# Recognition of a Bordetella HPt domain by a helical minibinder

The target is an HPt domain-containing protein from Bordetella genomosp. 9, and the sequence used may represent one domain of it. The binder is a 67-residue miniprotein. Every structure and every change in binding described here is a computational prediction, not an experimental observation.

Target sequence: MTLQIDHASLADLYPDPEDRRAFLRRANEILRQDRCALQDALTKHAYPVAADVSHRIQGTLAFLTGDAEGASALLAPVADAARRHRKESPGRCHPDDAQAPDGIDADADADTDTVRAITSAIGGIVEIEASLAALVHAIGRTG

Starting binder: MSLKEQVEYLKEKAKKMENYKVFDQIYAKLNGMVDLLFPPDDEEGIELKKEIEEIKEDYLEYIKRLQ

Computed backbone of the complex, before any changes:
């Protein structure tokens, strides 16, 4: 299932192409910032933050695409994986000497599925960002 | 359909939703709509966020009672 921007709904909300273009630009920036925040949180093992950001991105995508099921399919597995790691004490895994492999080595298949879910989610978000940028450009040509 | 009407729709539907995943999908979408449509300090957006949170709290209580 590939998420796609719901063009008709956006045109109804913003009939003026200039307003629509400005909205799409803002949405693209918010999504990029959230994707970066998600990637940063995951890299730092800040799993409560990662879960919260994933859920926020899910909502943004659900609105932009009109496909709440598709947005959930893309982002909920990331949030669920982050929540499974939340029981660990926050901040206790920061030392460089702590050896981060304990969460990875215990469930290789679960970790593989988690990595796959994260990779799919980031890829899907990047595709929507590209679609938003393309729409911003296309509206500028026609307007 | 206005965002306020969509929030009322969620409130009425929440009483019959047995699947938290479906409820959460609608909840996430409504939050995304408010986040994208309103600046963070807009009074209408803040009020809608409060309403959406109240619906979620009521729904979580409802689901608890079904256990």
């Amino acid at each position: 299932m590939t998420l796609q921007i719901d063009h008709a709904s956006l045109a109804d909300l913003y009939p003026d192409p200039e307003d629509r273009r400005a909205f799409l630009r803002r949405a693209n920036e918010i999504l990029r910032q959230d994707r970066c925040a998600l990637q940063d949180a995951l890299t730092k093992h800040a799993y409560p933050v990662a879960a919260d950001v994933s859920h926020r991105i899910q909502g943004t995508l659900a609105f932009l695409t009109g496909d709440a099921e598709g947005a959930s399919a893309l982002l909920a597995p990331v949030a669920d994986a982050a929540r499974r790691h939340r029981k660990e004490s926050p901040g206790r895994c920061h030392p460089d000497d702590a050896q981060a492999p304990d969460g990875i080595d215990a469930d290789a298949d679960a970790d593989t599925d988690t990595v796959r879910a994260i990779t799919s989610a980031i890829g899907g978000i990047v595709e929507i960002e590209a679609s938003l940028a393309a729409l911003v450009h296309a509206i500028g040509r026609t307007g | 359909m206005s965002l306020k009407e969509q929030v009322e729709y969620l409130k009425e539907k929440a009483k019959k939703m047995e699947n938290y995943k479906v409820f959460d999908q609608i909840y996430a979408k409504l939050n995304g709509m408010v986040d994208l449509l309103f600046p963070p300090d807009d009074e209408e957006g803040i009020e809608l966020k409060k309403e959406i949170e109240e619906i979620k709290e009521d729904y979580l209580e409802y689901i608890k009672r079904l256990q």

The starting design lays its second helix across a largely helical face of the target. Near one end, binder Asp24 and Tyr27 meet target His55, with Asp24 forming a hydrogen bond. Binder Gln25 lies against target Ala68, Glu69 and Ser72, hydrogen bonding to the serine. In the middle, binder Lys29 rests on target Ala62 and binder Met33 on target Phe63.

Farther along, binder Leu36 sits among target Phe23, Ala27, Thr60, Phe63 and Leu64, with a backbone hydrogen bond to target Arg26. Binder Leu37 touches target Tyr14 and Phe63.

Each variant is made from, and compared with, the best design so far, called the incumbent. Mutated positions always belong to the binder.

## 1. Positions 25, 28 and 36

Asparagine in place of Gln25, valine in place of Ala28 and methionine in place of Leu36 are together expected to reduce affinity. The variant has no reliable placement on the target. Asparagine may be too short to reach target Ser72, valine adds bulk near target Gly59, and methionine gives up leucine's branched shape. Any of these could be responsible, and the starting design remains the incumbent.

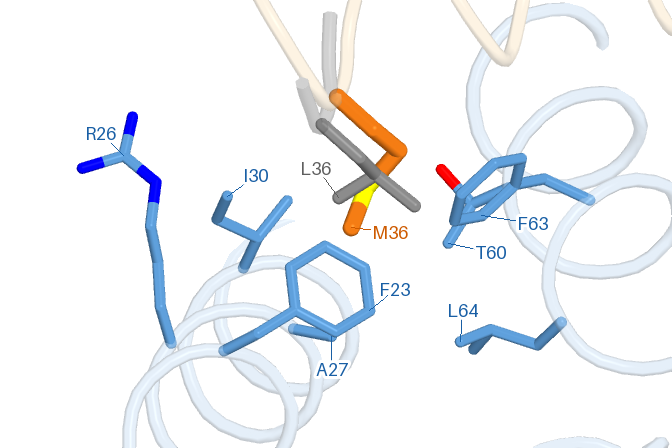
Methionine in place of Leu36 near target Phe23, Ala27 and Phe63, with the old side chain gray, the new one orange and target residues blue. In every panel, a dashed line is a polar contact in that particular model; a bond that most other predictions lack is treated as absent in the text.

## 2. Position 36

Alanine in place of Leu36 is expected to reduce affinity, and the complex is no longer modelled with confidence. A methyl group probably cannot fill the hydrophobic hollow between target Phe23, Ala27 and Phe63. Leucine stays.

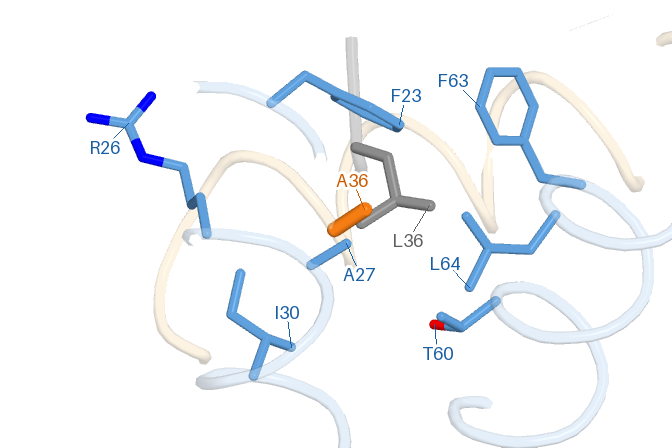
Alanine in place of Leu36, with target Phe23, Ala27, Phe63 and Leu64.

## 3. Position 36

With tryptophan in place of Leu36, affinity is expected to fall. No dependable pose emerges. The indole offers ample nonpolar surface but is plausibly too large for the space leucine occupies, so the mutation is dropped.

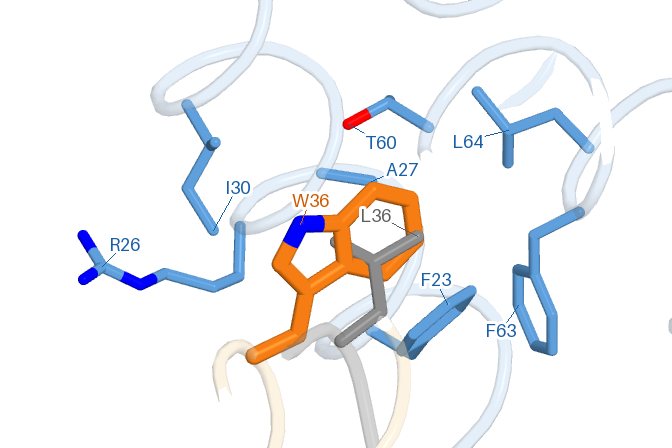
Tryptophan in place of Leu36, with target Phe23, Ile30, Thr60 and Phe63.

## 4. Position 25

Aspartate in place of Gln25 is expected to reduce affinity, leaving the binder's position uncertain. Glutamine hydrogen bonds to target Ser72 beside target Glu69. Aspartate is shorter and negatively charged, so it may both miss the serine and repel the glutamate. Glutamine is retained.

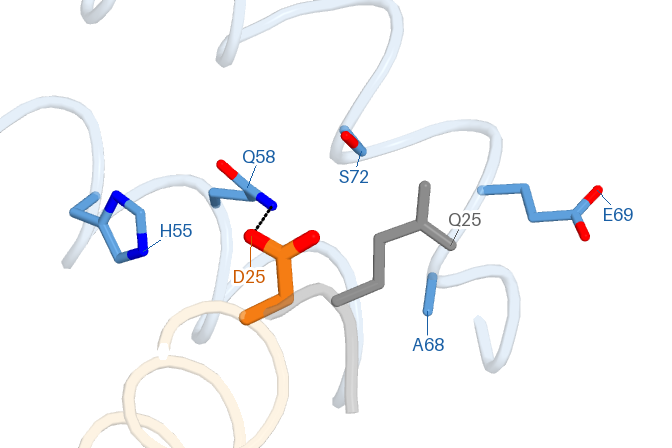
Aspartate in place of Gln25, with target Ala68, Glu69 and Ser72.

## 5. Position 52

Leucine in place of Ile52, in the third helix, is expected to reduce affinity and is not kept. Ile52 has no stable contact with the target, so the interface does not explain why the pose becomes unreliable. Sensitivity to so mild a change may mean that the starting complex is only marginally defined, a reason to interpret its other losses cautiously.

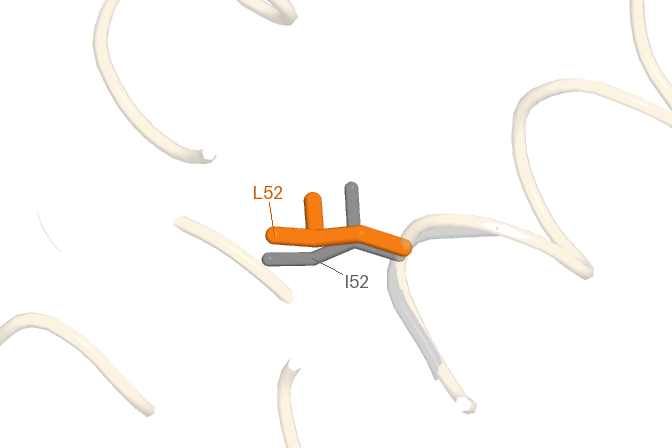
Leucine in place of Ile52, overlaid on the incumbent's pose, with no target residue near enough to draw.

## 6. Position 29

Methionine in place of Lys29 is expected to reduce affinity. Lysine lies against target Ala62, whereas the variant finds no convincing arrangement. Methionine could in principle supply similar nonpolar contact, so hydrophobic length alone does not appear sufficient. The incumbent is unchanged.

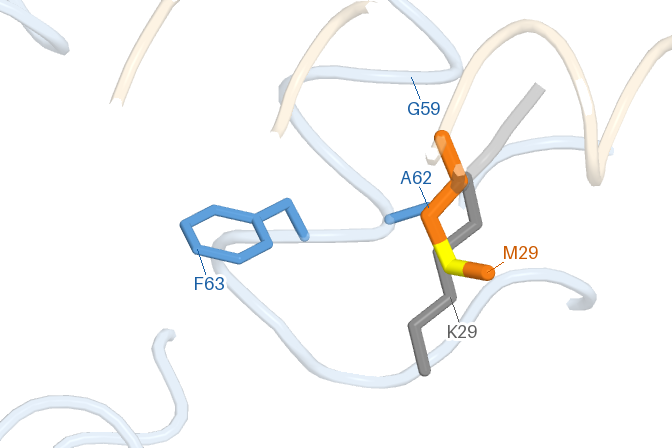
Methionine in place of Lys29, with target Gly59, Ala62 and Phe63.

## 7. Positions 16, 29 and 37

Threonine in place of Lys16, alanine in place of Lys29 and phenylalanine in place of Leu37 are expected to reduce affinity, with no trustworthy pose. Lys16 lies off the interface. Alanine removes most of the chain that meets target Ala62, and phenylalanine may crowd target Tyr14 and Phe63. The effects cannot be separated, and none of the mutations is kept.

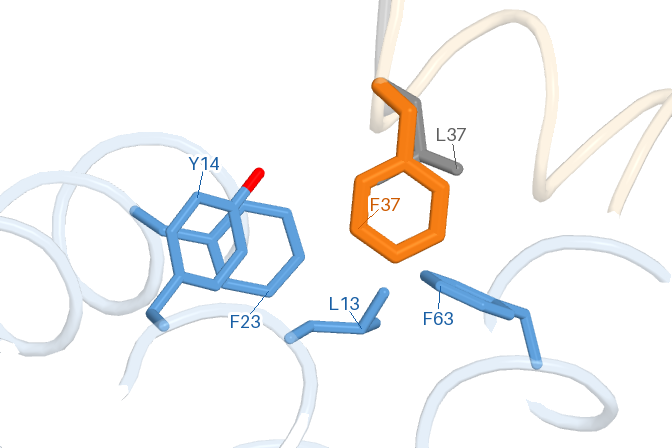
Phenylalanine in place of Leu37, overlaid on the incumbent's pose, with target Leu13, Tyr14, Phe23 and Phe63.

## 8. Positions 25, 27 and 29

This variant has tryptophan in place of Gln25, alanine in place of Tyr27 and leucine in place of Lys29, a combination expected to reduce affinity. Its placement is unresolved. It removes the amide that bonds to target Ser72, the ring against target His55 and the lysine over target Ala62. Added hydrophobic bulk apparently does not compensate, and the variant is set aside.

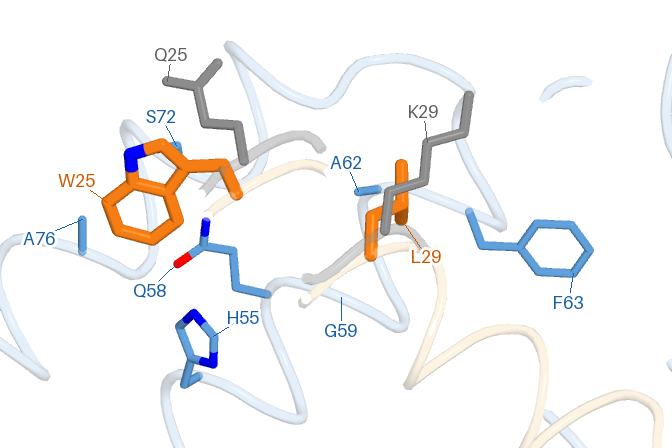
Tryptophan in place of Gln25 and leucine in place of Lys29, overlaid on the incumbent's pose, with target His55, Ala62, Phe63 and Ser72.

## 9. Position 36

Lower affinity is expected with phenylalanine in place of Leu36, and again the pose is uncertain. Although target Phe23 and Phe63 line the site, a flat ring seems not to suit it. With alanine and tryptophan also disfavored, the likely requirement is leucine's particular size and shape. Leucine stays.

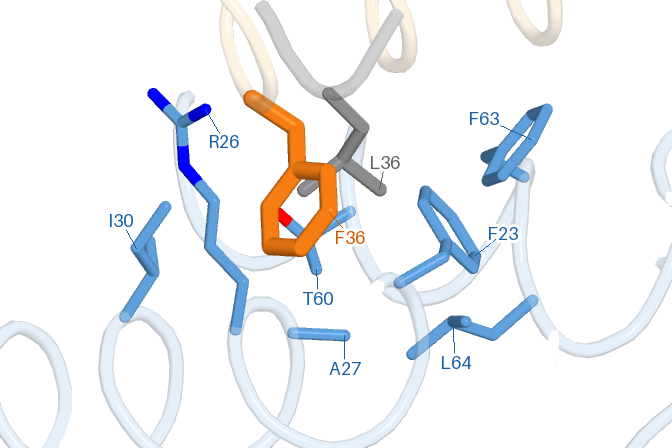
Phenylalanine in place of Leu36, with target Phe23, Ala27, Phe63 and Leu64.

## 10. Positions 29, 32 and 37

Isoleucine in place of Lys29, asparagine in place of Gly32 and lysine in place of Leu37 are expected to reduce affinity. No well-defined complex results, and the incumbent stands. Gly32 only grazes target Gly59, Thr60 and Phe63, but there may be little room for asparagine. Lys37 also brings charge to an aromatic patch, while Ile29 changes the shape facing target Ala62.

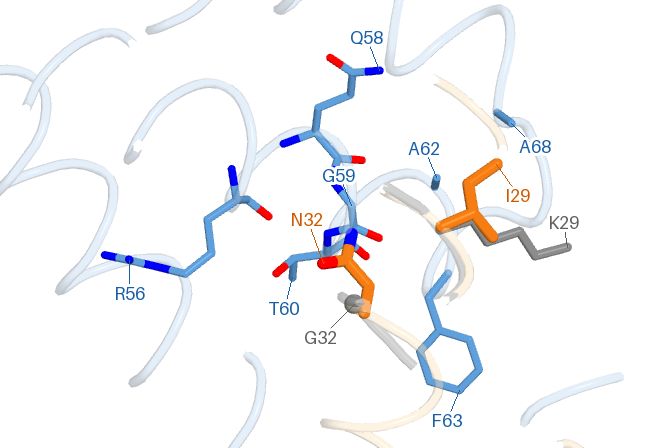
Isoleucine in place of Lys29 and asparagine in place of Gly32, overlaid on the incumbent's pose, with target Gly59, Thr60, Ala62 and Phe63.

## 11. Positions 29, 32 and 36

The combination of valine in place of Lys29, glutamine in place of Gly32 and serine in place of Leu36 is expected to reduce affinity. The binder cannot be positioned reliably, and the variant is discarded. Small, polar serine probably leaves the hydrophobic hollow unfilled, though a shorter side chain at 29 or a larger one at 32 could also contribute.

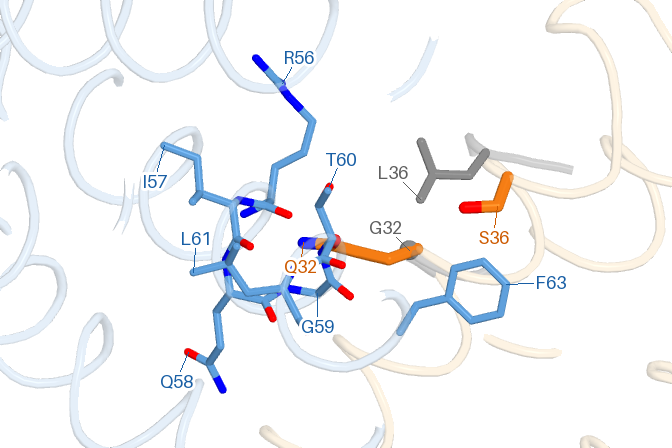
Serine in place of Leu36 and glutamine in place of Gly32, overlaid on the incumbent's pose, with target Gly59, Thr60 and Phe63.

## 12. Positions 28, 32 and 37

Asparagine in place of Ala28, valine in place of Gly32 and isoleucine in place of Leu37 are expected to reduce affinity, and the pose is doubtful. The first two enlarge residues facing target Gly59 and may hold the helices apart. Isoleucine reshapes the contact with target Tyr14 and Phe63. No one mutation can be blamed, and the starting design is still the incumbent.

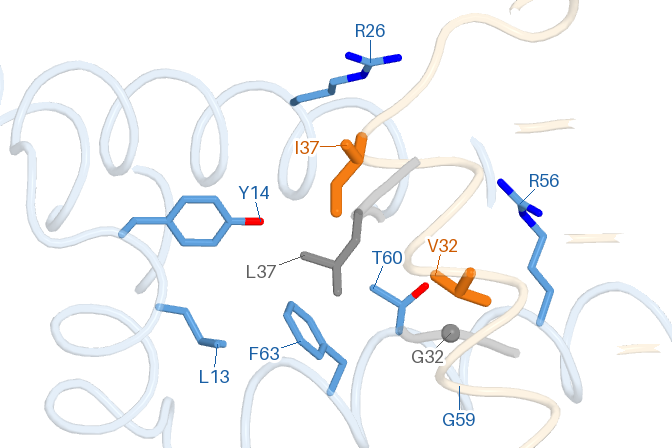
Isoleucine in place of Leu37 and valine in place of Gly32, with target Tyr14, Gly59, Thr60 and Phe63.

## 13. Position 39

Glutamate in place of Pro39 is expected to enhance affinity greatly. Proline, in the loop after the second helix, makes no lasting target contact. Glutamate forms a salt bridge with target Arg26, and binder Leu36 gains contact with target Ile30. The charge pair plausibly secures this end of the helix, although removing proline's backbone constraint may help too. This variant becomes the incumbent.

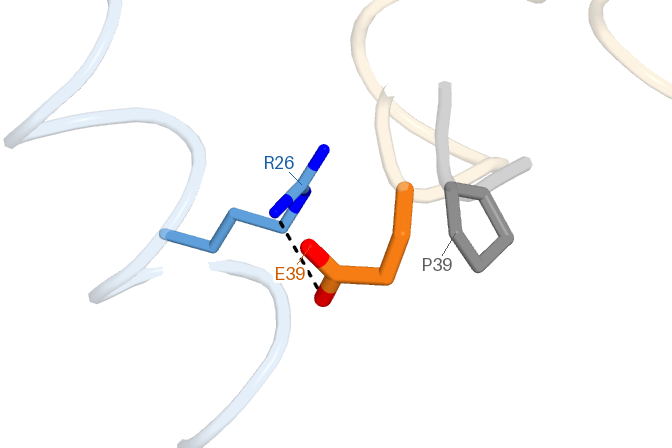
Glutamate in place of Pro39, with target Arg26.

## 14. Positions 32, 35 and 38

Alanine in place of Gly32, arginine in place of Asp35 and tyrosine in place of Phe38 are together expected to enhance affinity. Alanine settles against target Gly59 and Thr60, which glycine only brushed, and it generally favors a helix. Arg35 keeps the backbone hydrogen bond to target Arg26, adding a salt bridge with target Asp34 and a hydrogen bond to target Thr60. It also lies against target Arg56, despite their like charges.

Tyr38 preserves its predecessor's backbone bond to target Arg26. Binder Leu37 gains contact with target Phe23, while binder Leu36 loses target Leu64. The credit belongs to the set, and all three mutations pass into the new incumbent.

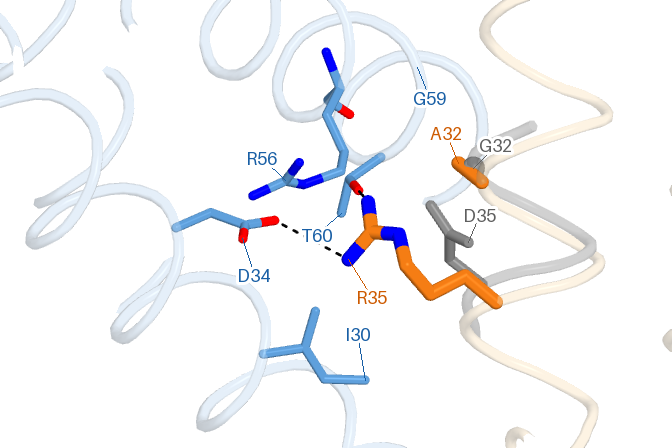
Arginine in place of Asp35 and alanine in place of Gly32, with target Asp34, Arg56, Gly59 and Thr60.

## 15. Positions 28, 32 and 39

Methionine in place of Ala28, arginine in place of Ala32 and alanine in place of Glu39 are expected to reduce affinity sharply. No credible pose remains. The incumbent's alanines fit against target His55, Gly59 and Thr60, where long side chains probably lack room, and Ala39 cannot pair with target Arg26. Crowding, the lost charge or both could be at work, and the incumbent is retained.

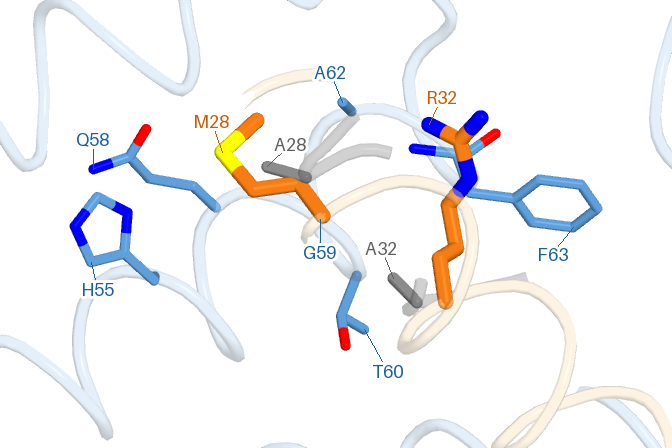
Arginine in place of Ala32 and methionine in place of Ala28, with target His55, Gly59, Thr60 and Phe63.

## 16. Positions 25, 35 and 36

A large loss of affinity is expected from arginine in place of Gln25, glutamate in place of Arg35 and valine in place of Leu36. The binding geometry becomes uncertain. The variant gives up the amide at target Ser72, puts negative charge near target Asp34, and shortens the side chain reaching target Ala27, Ile30 and Phe63. Each is a plausible cost, and none is carried forward.

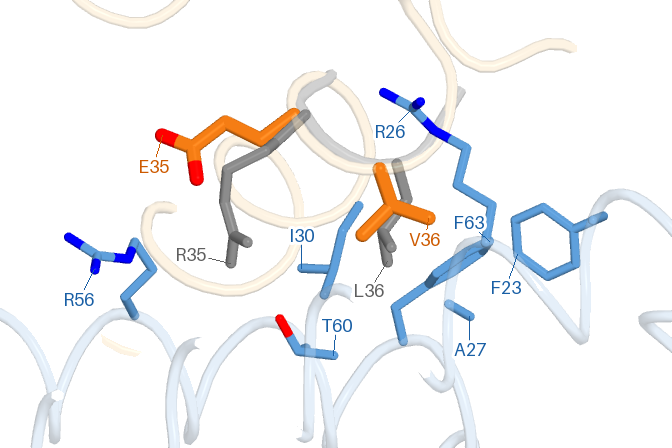
Valine in place of Leu36 and glutamate in place of Arg35, overlaid on the incumbent's pose, with target Arg26, Ile30, Arg56 and Phe63.

## 17. Position 29

Arginine in place of Lys29 is expected to reduce affinity substantially. Lysine in the incumbent touches both target Ala62 and Phe63, but arginine keeps only Phe63. This small difference hardly accounts for so large an effect. Still, since methionine also fares poorly, neither positive charge nor a long chain seems enough on its own. Lysine stays.

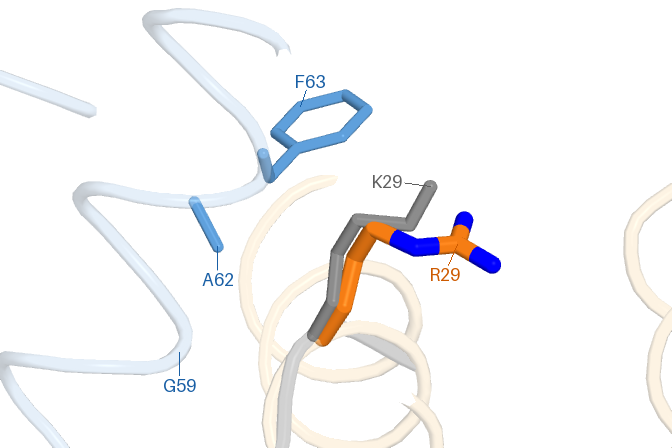
Arginine in place of Lys29, with target Gly59, Ala62 and Phe63.

## 18. Positions 9, 11 and 22

With glutamate in place of Tyr9, arginine in place of Lys11 and lysine in place of Val22, affinity is expected to rise. Positions 9 and 11, in the first helix, stay clear of the target. Valine at 22 has no persistent contact either, but lysine forms a salt bridge with target Glu69. Meanwhile binder Tyr38 loses its backbone bond to target Arg26. The new charge pair is the most direct explanation, although it is not tested alone. The variant becomes the incumbent with all three mutations.

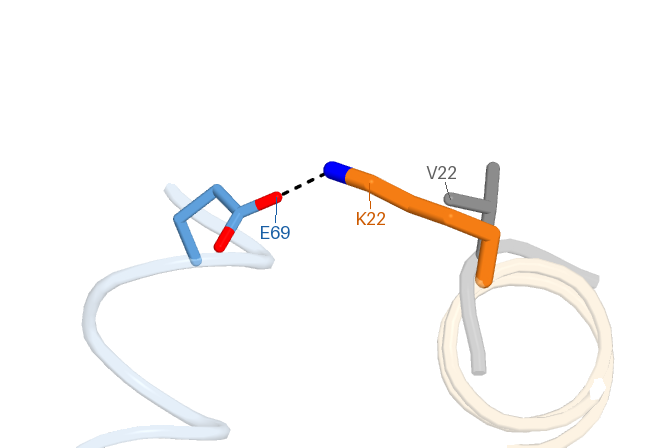
Lysine in place of Val22, with target Glu69.

## 19. Position 27

Aspartate in place of Tyr27 is expected to reduce affinity markedly. Tyrosine lies against target His55, which aspartate scarcely reaches, and binder Asp24 also loses its packing against that histidine. The broad ring probably supports this whole corner of the interface in a way a short carboxylate cannot. Tyrosine is retained.

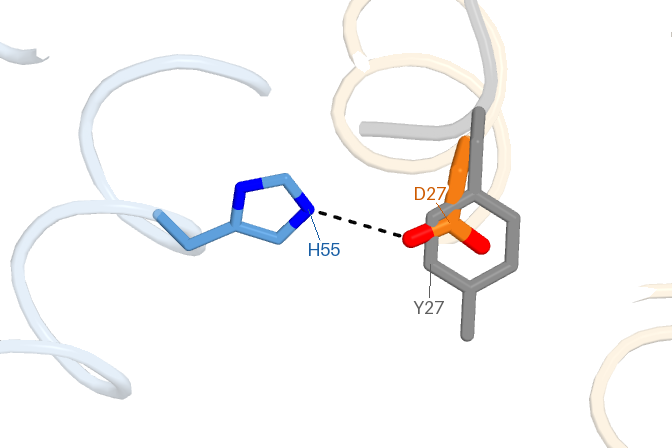
Aspartate in place of Tyr27, with target His55.

## The resulting design

The best design is variant 18, which combines Glu9, Arg11, Lys22, Ala32, Arg35, Tyr38 and Glu39. It is expected to bind far more strongly than the starting design, and its interface is predicted with confidence.

Final binder: MSLKEQVEELREKAKKMENYKKFDQIYAKLNAMVRLLYEPDDEEGIELKKEIEEIKEDYLEYIKRLQ

Not every contact survives along the way. The salt bridges from binder Glu39 to target Arg26 and from binder Arg35 to target Asp34 are not among the final model's steady contacts, nor is the Arg35 hydrogen bond to target Thr60. The case for those residues rests on the variants that introduce them.

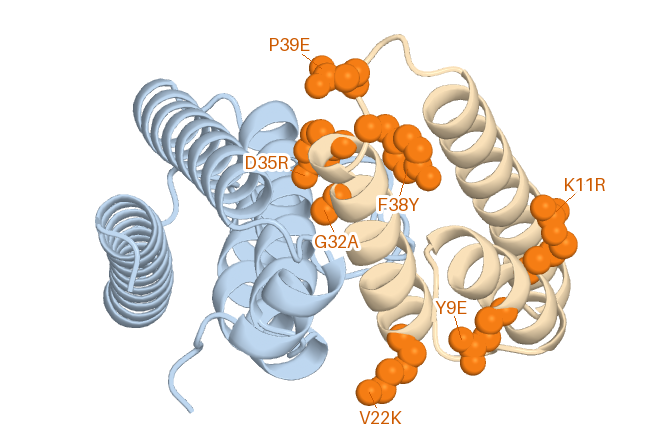
The whole final complex, with the target pale blue, the binder pale orange and side chains that differ from the start as orange spheres.

## What the target asks of a binder

The predictions favor a helix with a closely fitted, mostly nonpolar center. Binder position 36 calls for leucine against target Ala27, Ile30 and Phe63, since the smaller and aromatic replacements tested alone are all disfavored. Binder Met33 and Leu37 cover target Phe63 and Phe23, respectively. Alanine suits binder positions 28 and 32, facing target His55, Gly59 and Thr60. Larger residues there appear only in disfavored combinations and are probably best avoided.

Toward the helix's beginning, the models favor binder Tyr27 and Asp24 around target His55, binder Gln25 at target Ser72, and lysine specifically at binder position 29, over target Ala62 and Phe63. Aspartate at 25 or 27, and methionine or arginine at 29, are expected to reduce affinity.

The predicted gains all involve new charges at the rim. Glutamate at binder position 39, near target Arg26, has the clearest support, while binder Lys22 opposite target Glu69 and binder Arg35 are favored as parts of combinations. Overall, the predictions favor preserving the central fit and adding complementary charges around it.